The target is a YwbE family protein: MAGQNRNEISPGQEVDIVLKQDQRSGKTTRGTVKDILTKSPNHPHGIKVRLQDGQVGRVKQIINE

The starting antibody Fv, numbered sequentially along each chain: VH: QVQLVQSGAEVKKPGSSVKVSCKASGGNFGYTQTTWVRQAPGQGLEWMGGIVPVSGYTNYAQKFQGRVTITADKSTSTAYMELSSLRSEDTAVYYCARRLILSPPNREVEQVWGQGTTVTVSS VL: QSVLTQPPSASGTPGQRVTISCSGSSSTIGGGNVNWYQQLPGTAPKLLIYDDNERASGVPDRFSGSKSGTSASLAISGLQSEDEADYYCAANDTNTNTRVFGGGIKLTVL

Backbone model:
């Protein structure tokens, strides 16, 4: 799973995250990383981030273009 | 209206390096990824890598790891791609591109491309 | 050799609907975020489709994208002579955290 290591995540990246309310469905929300909230170097369920629009969730995929 | 203007064509010898610039006018340079894609004569598109200027985060295709360096200068809104240890196979047109997410309510995606920079590697 | 496989060519006549394909794997097409690009001769590529099936700004609705499993398709309805171009798919490779293009397909309008 992409997004489990903090060193792969930086502000300005485009990501798909899973919001807390979507954890059972696995539905993703697309946005741009503003803040990295997980302090540990990795997390088995994905690094927690805040998007530019204020939404918070765990990274499931990093979007390269 | 966003535009990307690239530096001019280059002719290089094998073993040398080339540094191509990509200047953005308009848009939010710091928060949007700048991507580099090349195309050898008569061939397809090849993703080289990209940079997110606000953080300096870079990502490179494995093929170019160790030979490519992508940088950005936020004060001039310019991204750079440097390719070292040039070979004849590096002869190509090099493009920069930026993904733009248009403001609400539409939130449509647009991608702007530079005009391309021809790099010719010959002895 | 491209990580994403496209047929080398396709053809159609004006007014026809054509479908062009892109084959990958669970780590590429299967992860979603498939883009389609049009490249006219002598020009930079133009984004047509992003995120599997979303049209980019200004792209007419006769262009549509779809994805099933590890394959993606670009459909062009009401084919016009100006649609003669090279078409590329692109996707992330989740194994390497990079981006890959297909080999491209030349569409000829007869």
């Amino acid at each position: 799973m992409a997004g489990q290591n903090r060193n792969e995540i930086s502000p300005g990246q485009e990501v798909d995250i899973v919001l807390k309310q979507d954890q059972r469905s696995g539905k993703t929300t697309r946005g741009t990383v503003k803040d990295i909230l997980t302090k540990s170097p990795n997390h088995p369920h994905g690094i927690k981030v805040r998007l530019q629009d204020g939404q918070v969730g765990r990274v499931k995929q990093i979007i390269n273009e | 209206q966003v535009q990307l203007v690239q530096s001019g064509a280059e002719v290089k010898k094998p073993g040398s390096s080339v540094k191509v610039s990509c200047k953005a006018s308009g848009g939010n340079f710091g928060y949007t990824q700048t991507t580099w894609v090349r195309q050898a004569p008569g061939q397809g598109l090849e993703w080289m890598g990209g940079i997110v200027p606000v953080s300096g985060y870079t990502n490179y295709a494995q093929k170019f790891q160790g030979r490519v360096t992508i940088t950005a200068d936020k004060s001039t809104s310019t991204a750079y791609m440097e390719l070292s240890s040039l070979r004849s196979e590096d002869t190509a047109v090099y493009y920069c591109a930026r993904r733009l997410i248009l403001s609400p309510p539409n939130r449509e995606v647009e991608q702007v491309w530079g005009q391309g920079t021809t790099v010719t590697v010959s002895s | 050799q491209s990580v994403l496989t496209q047929p080398p060519s396709a053809s159609g006549t004006p007014g026809q609907r054509v479908t062009i394909s892109c084959s990958g794997s669970s780590s590429t097409i299967g992860g979603g975020n498939v883009n389609w690009y049009q490249q006219l001769p002598g020009t930079a590529p133009k984004l047509l489709i992003y995120d599997d099936n979303e049209r980019a700004s200004g792209v007419p609705d006769r262009f549509s994208g779809s994805k099933s499993g590890t394959s993606a398709s670009l459909a062009i309805s009401g084919l016009q002579s100006e649609d003669e171009a090279d078409y590329y798919c692109a996707a992330n490779d989740t194994n390497t955290n990079t981006r890959v293009f297909g080999g491209g397909i030349k569409l000829t309008v007869l």

Every structure and binding outcome here is predicted from a model rather than measured.

## The two R99 residues

What happens when VH R99F is paired with VL R99T? Computed binding goes down sharply. In the starting design, both arginines form salt bridges with the target's last residue, E65, and VL R99 also hydrogen-bonds to the backbone of target N64. The variant has no reliable modeled pose. Lost charge pairing is a likely cause, though the two replacements cannot be judged separately.

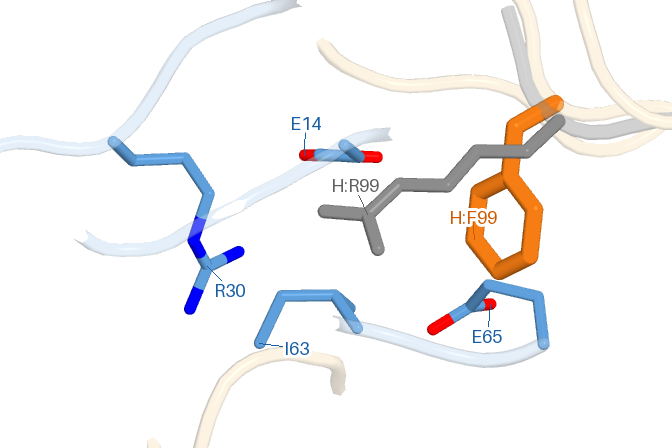
VH R99F is laid onto the earlier pose near target E14, R30, I63 and E65, with the old side chain gray, the new one orange and target residues blue. Dashes in these pictures mark polar contacts in a single prediction; the discussion ignores those that don't recur across predictions.

## Aspartate in CDR-H1

How does VH Y31D fare? It outperforms the start in silico and becomes the current lead. The tyrosine rests against target G12 and Q52, while the smaller aspartate only grazes G12. Elsewhere, VH R99 gains contact with target E14, VH Q33 shifts its hydrogen bond from the backbone of target E65 to I63, and two other bonds to the target backbone disappear. These mixed changes offer no clear explanation.

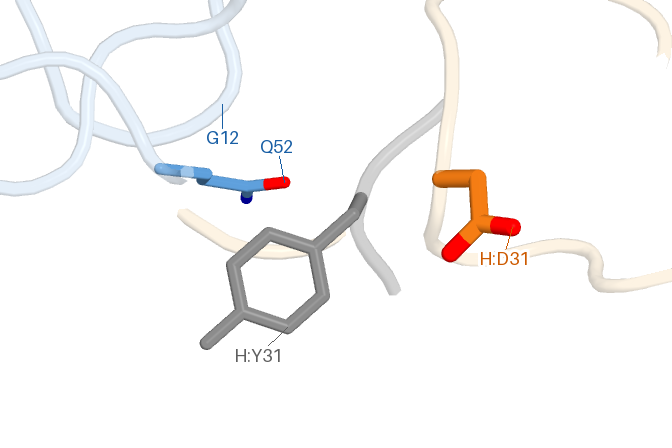
VH Y31D is shown with target G12 and Q52.

## A pair in CDR-L3

What do VL N92D and VL T94V do together? Computed binding goes up, and both join the current lead. VL N92 hydrogen-bonds to the backbone of target I62, whereas aspartate bonds to both the backbone and side chain of target N64, despite the negative E65 nearby. At VL 94, simple contact with target A2 becomes a backbone-to-backbone hydrogen bond, and the valine leans on target Q61. Either replacement could account for the gain.

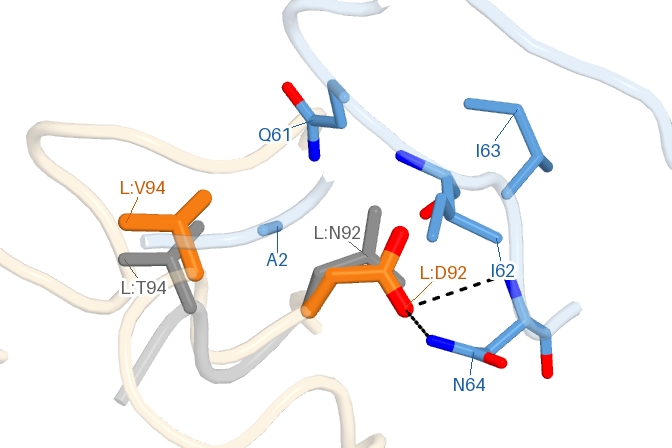
VL N92D and T94V appear with target A2, Q61, I62, I63 and N64.

## Arginine and serine

Does combining VH Y57R with VL N95S help? No, this variant underperforms the current lead by a wide margin in silico. The CDR-H2 arginine keeps the tyrosine's contacts with target E8, S10 and Q13, and even adds hydrogen bonds. However, VL 95 loses its faint contact with target M1, VH W47 and VL D92 each lose a bond to target N64, and VL V94 loses its bond to target A2. Those losses may outweigh the additions.

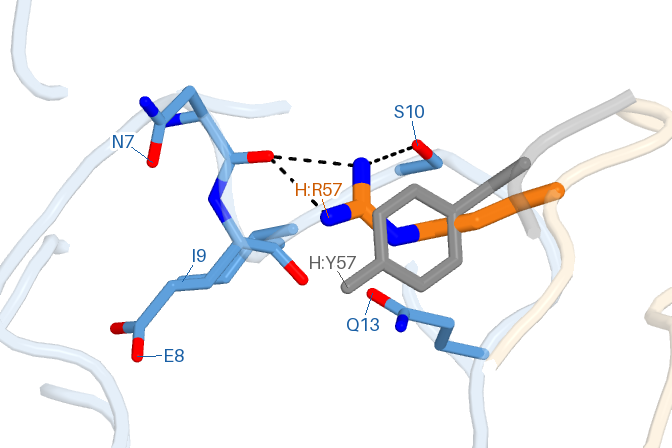
VH Y57R is shown beside target N7, E8, I9, S10 and Q13.

## Two VL aspartates

What about VL D51Y with VL D92R? Computed binding drops steeply. In the current lead, VL D51 in CDR-L2 forms a salt bridge with target R30, and VL D92 hydrogen-bonds to target N64. Tyrosine cannot supply that salt bridge, and arginine brings extra length and the opposite charge. Either could disrupt the interface, but the variant's placement is too uncertain to tell.

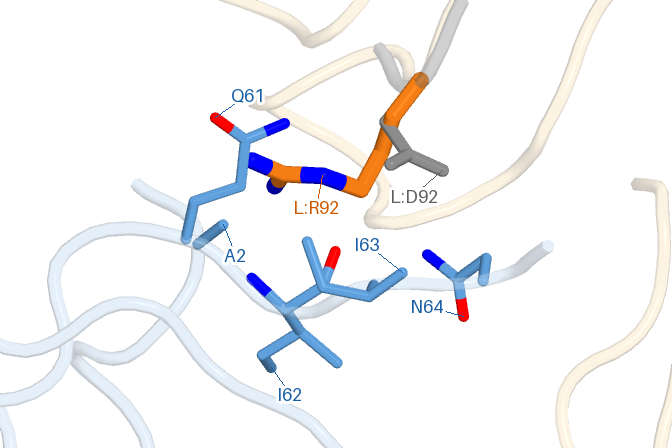
VL D92R is overlaid on the earlier pose with target A2, Q61, I62, I63 and N64.

## Acidic residues in CDR-L1

How does the design respond to VL G31E plus VL N33D? It underperforms heavily in silico. Beforehand, VL G31 brushes target Q61 and VL N33 hydrogen-bonds to target D16. No dependable pose emerges afterward, but placing negative charge beside that target aspartate plausibly trades a hydrogen bond for repulsion.

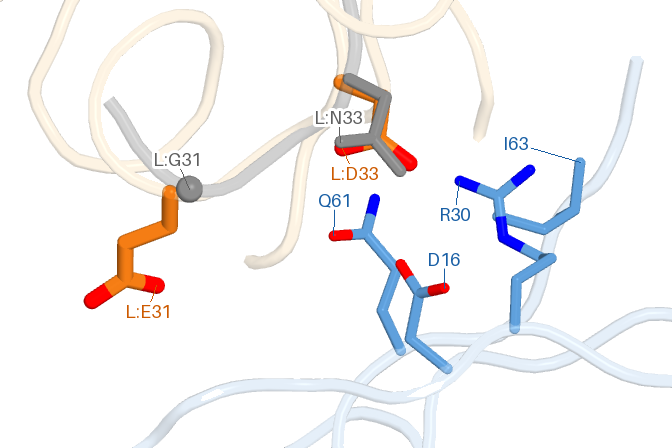
VL G31E and N33D are laid onto the earlier pose near target D16, R30, Q61 and I63.

## Asparagine at VL 92

What if VL D92N restores the original residue while VL V94 stays? Computed binding goes down. Asparagine bonds to target Q61 and the backbone of I62 in place of N64, and VL N33 loses its bond to target D16. This single replacement shows that aspartate contributes to the prediction in its own right, perhaps because its carboxylate accepts hydrogen bonds from target N64 more readily.

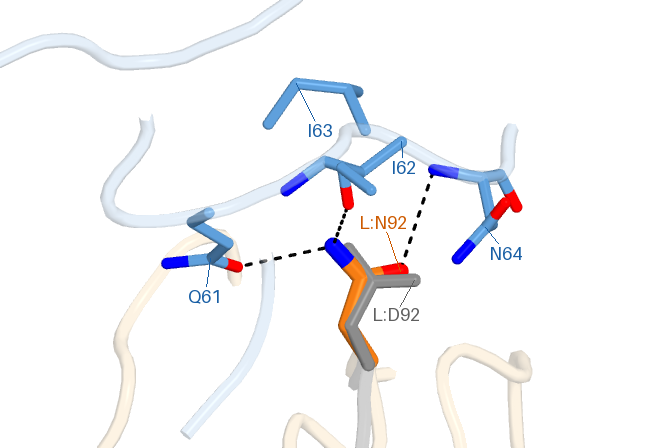
VL D92N appears with target Q61, I62, I63 and N64.

## Charge reversal at VH 99

What does VH R99D do alone? It sends computed binding far down. This CDR-H3 arginine lies against target I63 and forms salt bridges with target E14 and E65, although the positive target R30 is close. With aspartate, the complex adopts a different pose in which the residue meets target P44. Repulsion from the two glutamates is a reasonable explanation.

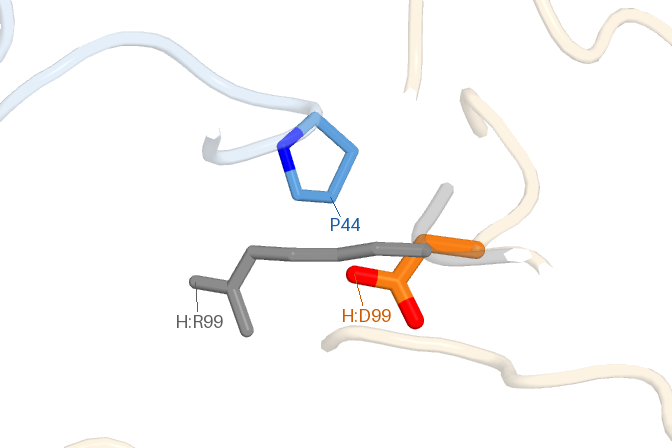
VH R99D is shown near target P44, with the old binder laid onto the new pose.

## Tyrosine at VH 107

How does VH R107Y, also in CDR-H3, compare? It greatly underperforms the current lead in silico. The arginine only skims target E14, R30 and G31, and the tyrosine makes no lasting contact. The cost may be indirect, since VH W47 loses its bond to the backbone of target N64 and VH R99 no longer packs against target E14.

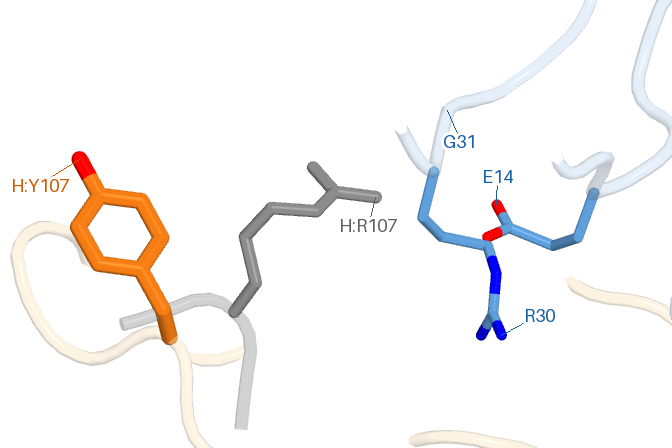
VH R107Y appears with target E14, R30 and G31.

## Glutamate at VH 107

And VH R107E? Computed binding goes down, though less severely. Glutamate gives up the arginine's light contacts and finds no steady partner. Both replacements here remove a positive charge near target E14, which may matter, but the contacts do not fully explain the preference for arginine.

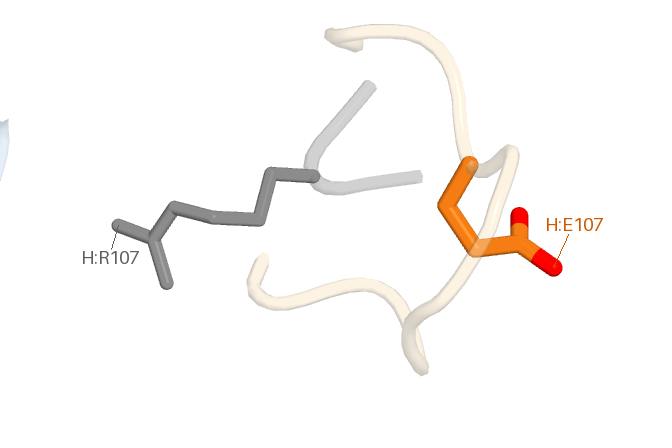
VH R107E is shown with the old binder laid onto the new pose and no target residue close enough to draw.

## Around target N64

What follows from VH N59D together with VL D92F? The variant underperforms badly in silico. Both outgoing residues hydrogen-bond to target N64, one from CDR-H2 and one from CDR-L3. Aspartate lacks asparagine's hydrogen bond donor, and phenylalanine is bulky and nonpolar. The pair probably disrupts this polar network, though there is no trustworthy pose to confirm it.

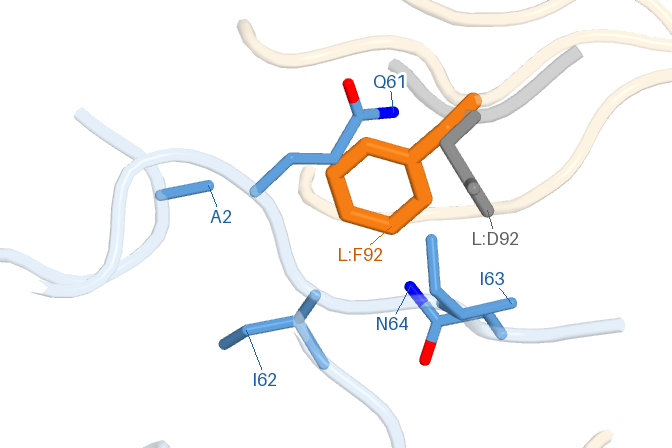
VL D92F is superimposed on the earlier pose beside target A2, Q61, I62, I63 and N64.

## CDR-L2 and CDR-L3 together

Where do VL D52N and VL V94T take the design? Computed binding goes up, making this variant the current lead. Neither residue at VL 52 has a steady target contact. The restored threonine at VL 94 keeps the backbone bond to target A2 but gives up valine's contact with target Q61, and VL D92 loses its bond to the side chain of target N64. The contacts do not explain the gain, and neither replacement can be credited alone.

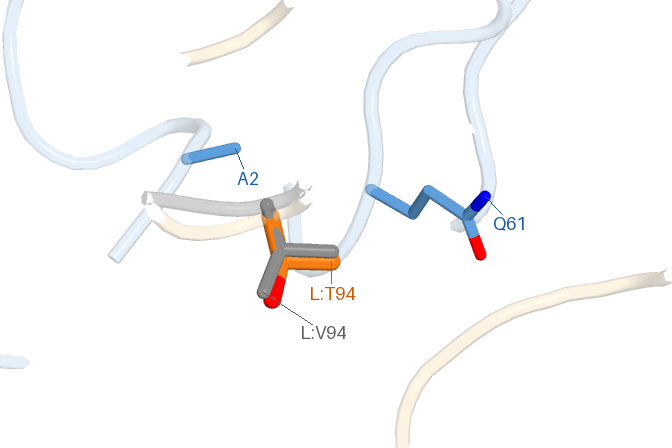
VL V94T is shown with target A2 and Q61.

## Two tyrosines in VH

What is the effect of VH T35Y with VH R99Y? Computed binding falls a long way. VH T35 in CDR-H1 hydrogen-bonds to the backbone of target E65, while VH R99 pairs with target E14 and E65. The variant cannot be placed with confidence, but two large rings may crowd the target's terminus while also removing those salt bridges.

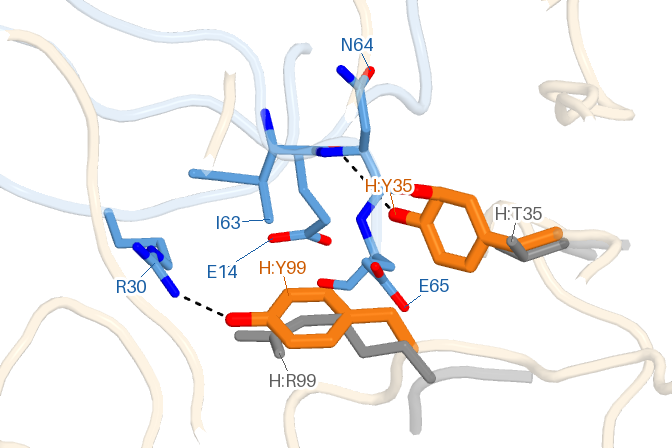
VH T35Y and R99Y appear with target E14, R30, I63, N64 and E65.

## A charge change in each chain

How does VH Y57R perform alongside VL R99D? The pair strongly underperforms in silico. In the current lead, VH Y57 lies across target E8, S10 and Q13 and bonds to the E8 backbone, while VL R99 in CDR-L3 sits against target N64 and E65. The new pose is unresolved, but aspartate could repel target E65. Since VH Y57R is never tested alone, its share is unknown.

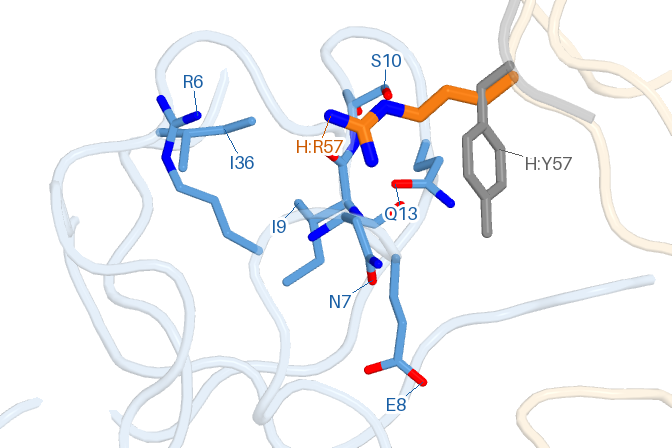
VH Y57R is laid onto the earlier pose among target residues including N7, E8, S10 and Q13.

## Phenylalanine at VH 57

Does removing a hydroxyl through VH Y57F make a difference? Computed binding holds about level, so the current lead keeps its tyrosine. Phenylalanine loses the bond to the backbone of target E8 but still covers E8, S10 and Q13, and also reaches target N7. VH S55 and VL D92 gain bonds to target S10 and N64, respectively. The ring appears to matter more than its hydroxyl.

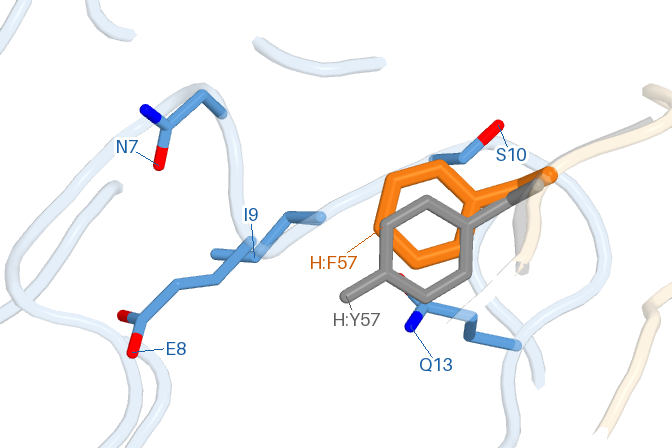
VH Y57F is shown against target N7, E8, I9, S10 and Q13.

## What the predictions favor

The best design carries VH Y31D, VL D52N and VL N92D. It far outperforms the start in silico, and its interface is modeled with moderate confidence.

Its sequence is: VH: QVQLVQSGAEVKKPGSSVKVSCKASGGNFGDTQTTWVRQAPGQGLEWMGGIVPVSGYTNYAQKFQGRVTITADKSTSTAYMELSSLRSEDTAVYYCARRLILSPPNREVEQVWGQGTTVTVSS VL: QSVLTQPPSASGTPGQRVTISCSGSSSTIGGGNVNWYQQLPGTAPKLLIYDNNERASGVPDRFSGSKSGTSASLAISGLQSEDEADYYCAADDTNTNTRVFGGGIKLTVL

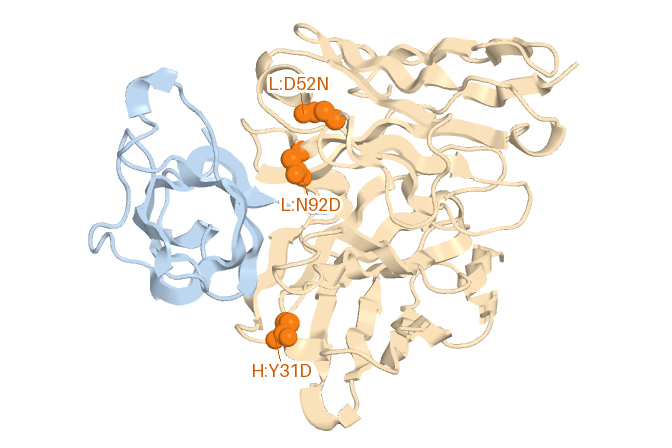
The final complex shows the target in pale blue and the binder in pale orange, with side chains that differ from the start as orange spheres.

The predictions favor a binder that surrounds target N64 and E65 with polar partners. The clearest preferences are arginine at VH 99, bridging target E14 and E65, and aspartate at VL 92, bonding to target N64. VH Q33, T35, W47 and N59, together with VL N35, N97 and R99, complete that modeled network.

Around it, the favored designs keep an aromatic ring at VH 57, an acid at VL 51 opposite target R30, and a neutral amide at VL 33 beside target D16. Aspartate at VH 31 and arginine at VH 107 are also preferred, for less evident reasons. Although much of the evidence comes from paired replacements, the predictions argue against acids at position 99 of either chain or in CDR-L1, and against bulky side chains at VH 35 or VL 92, where small polar residues meet the target's tail.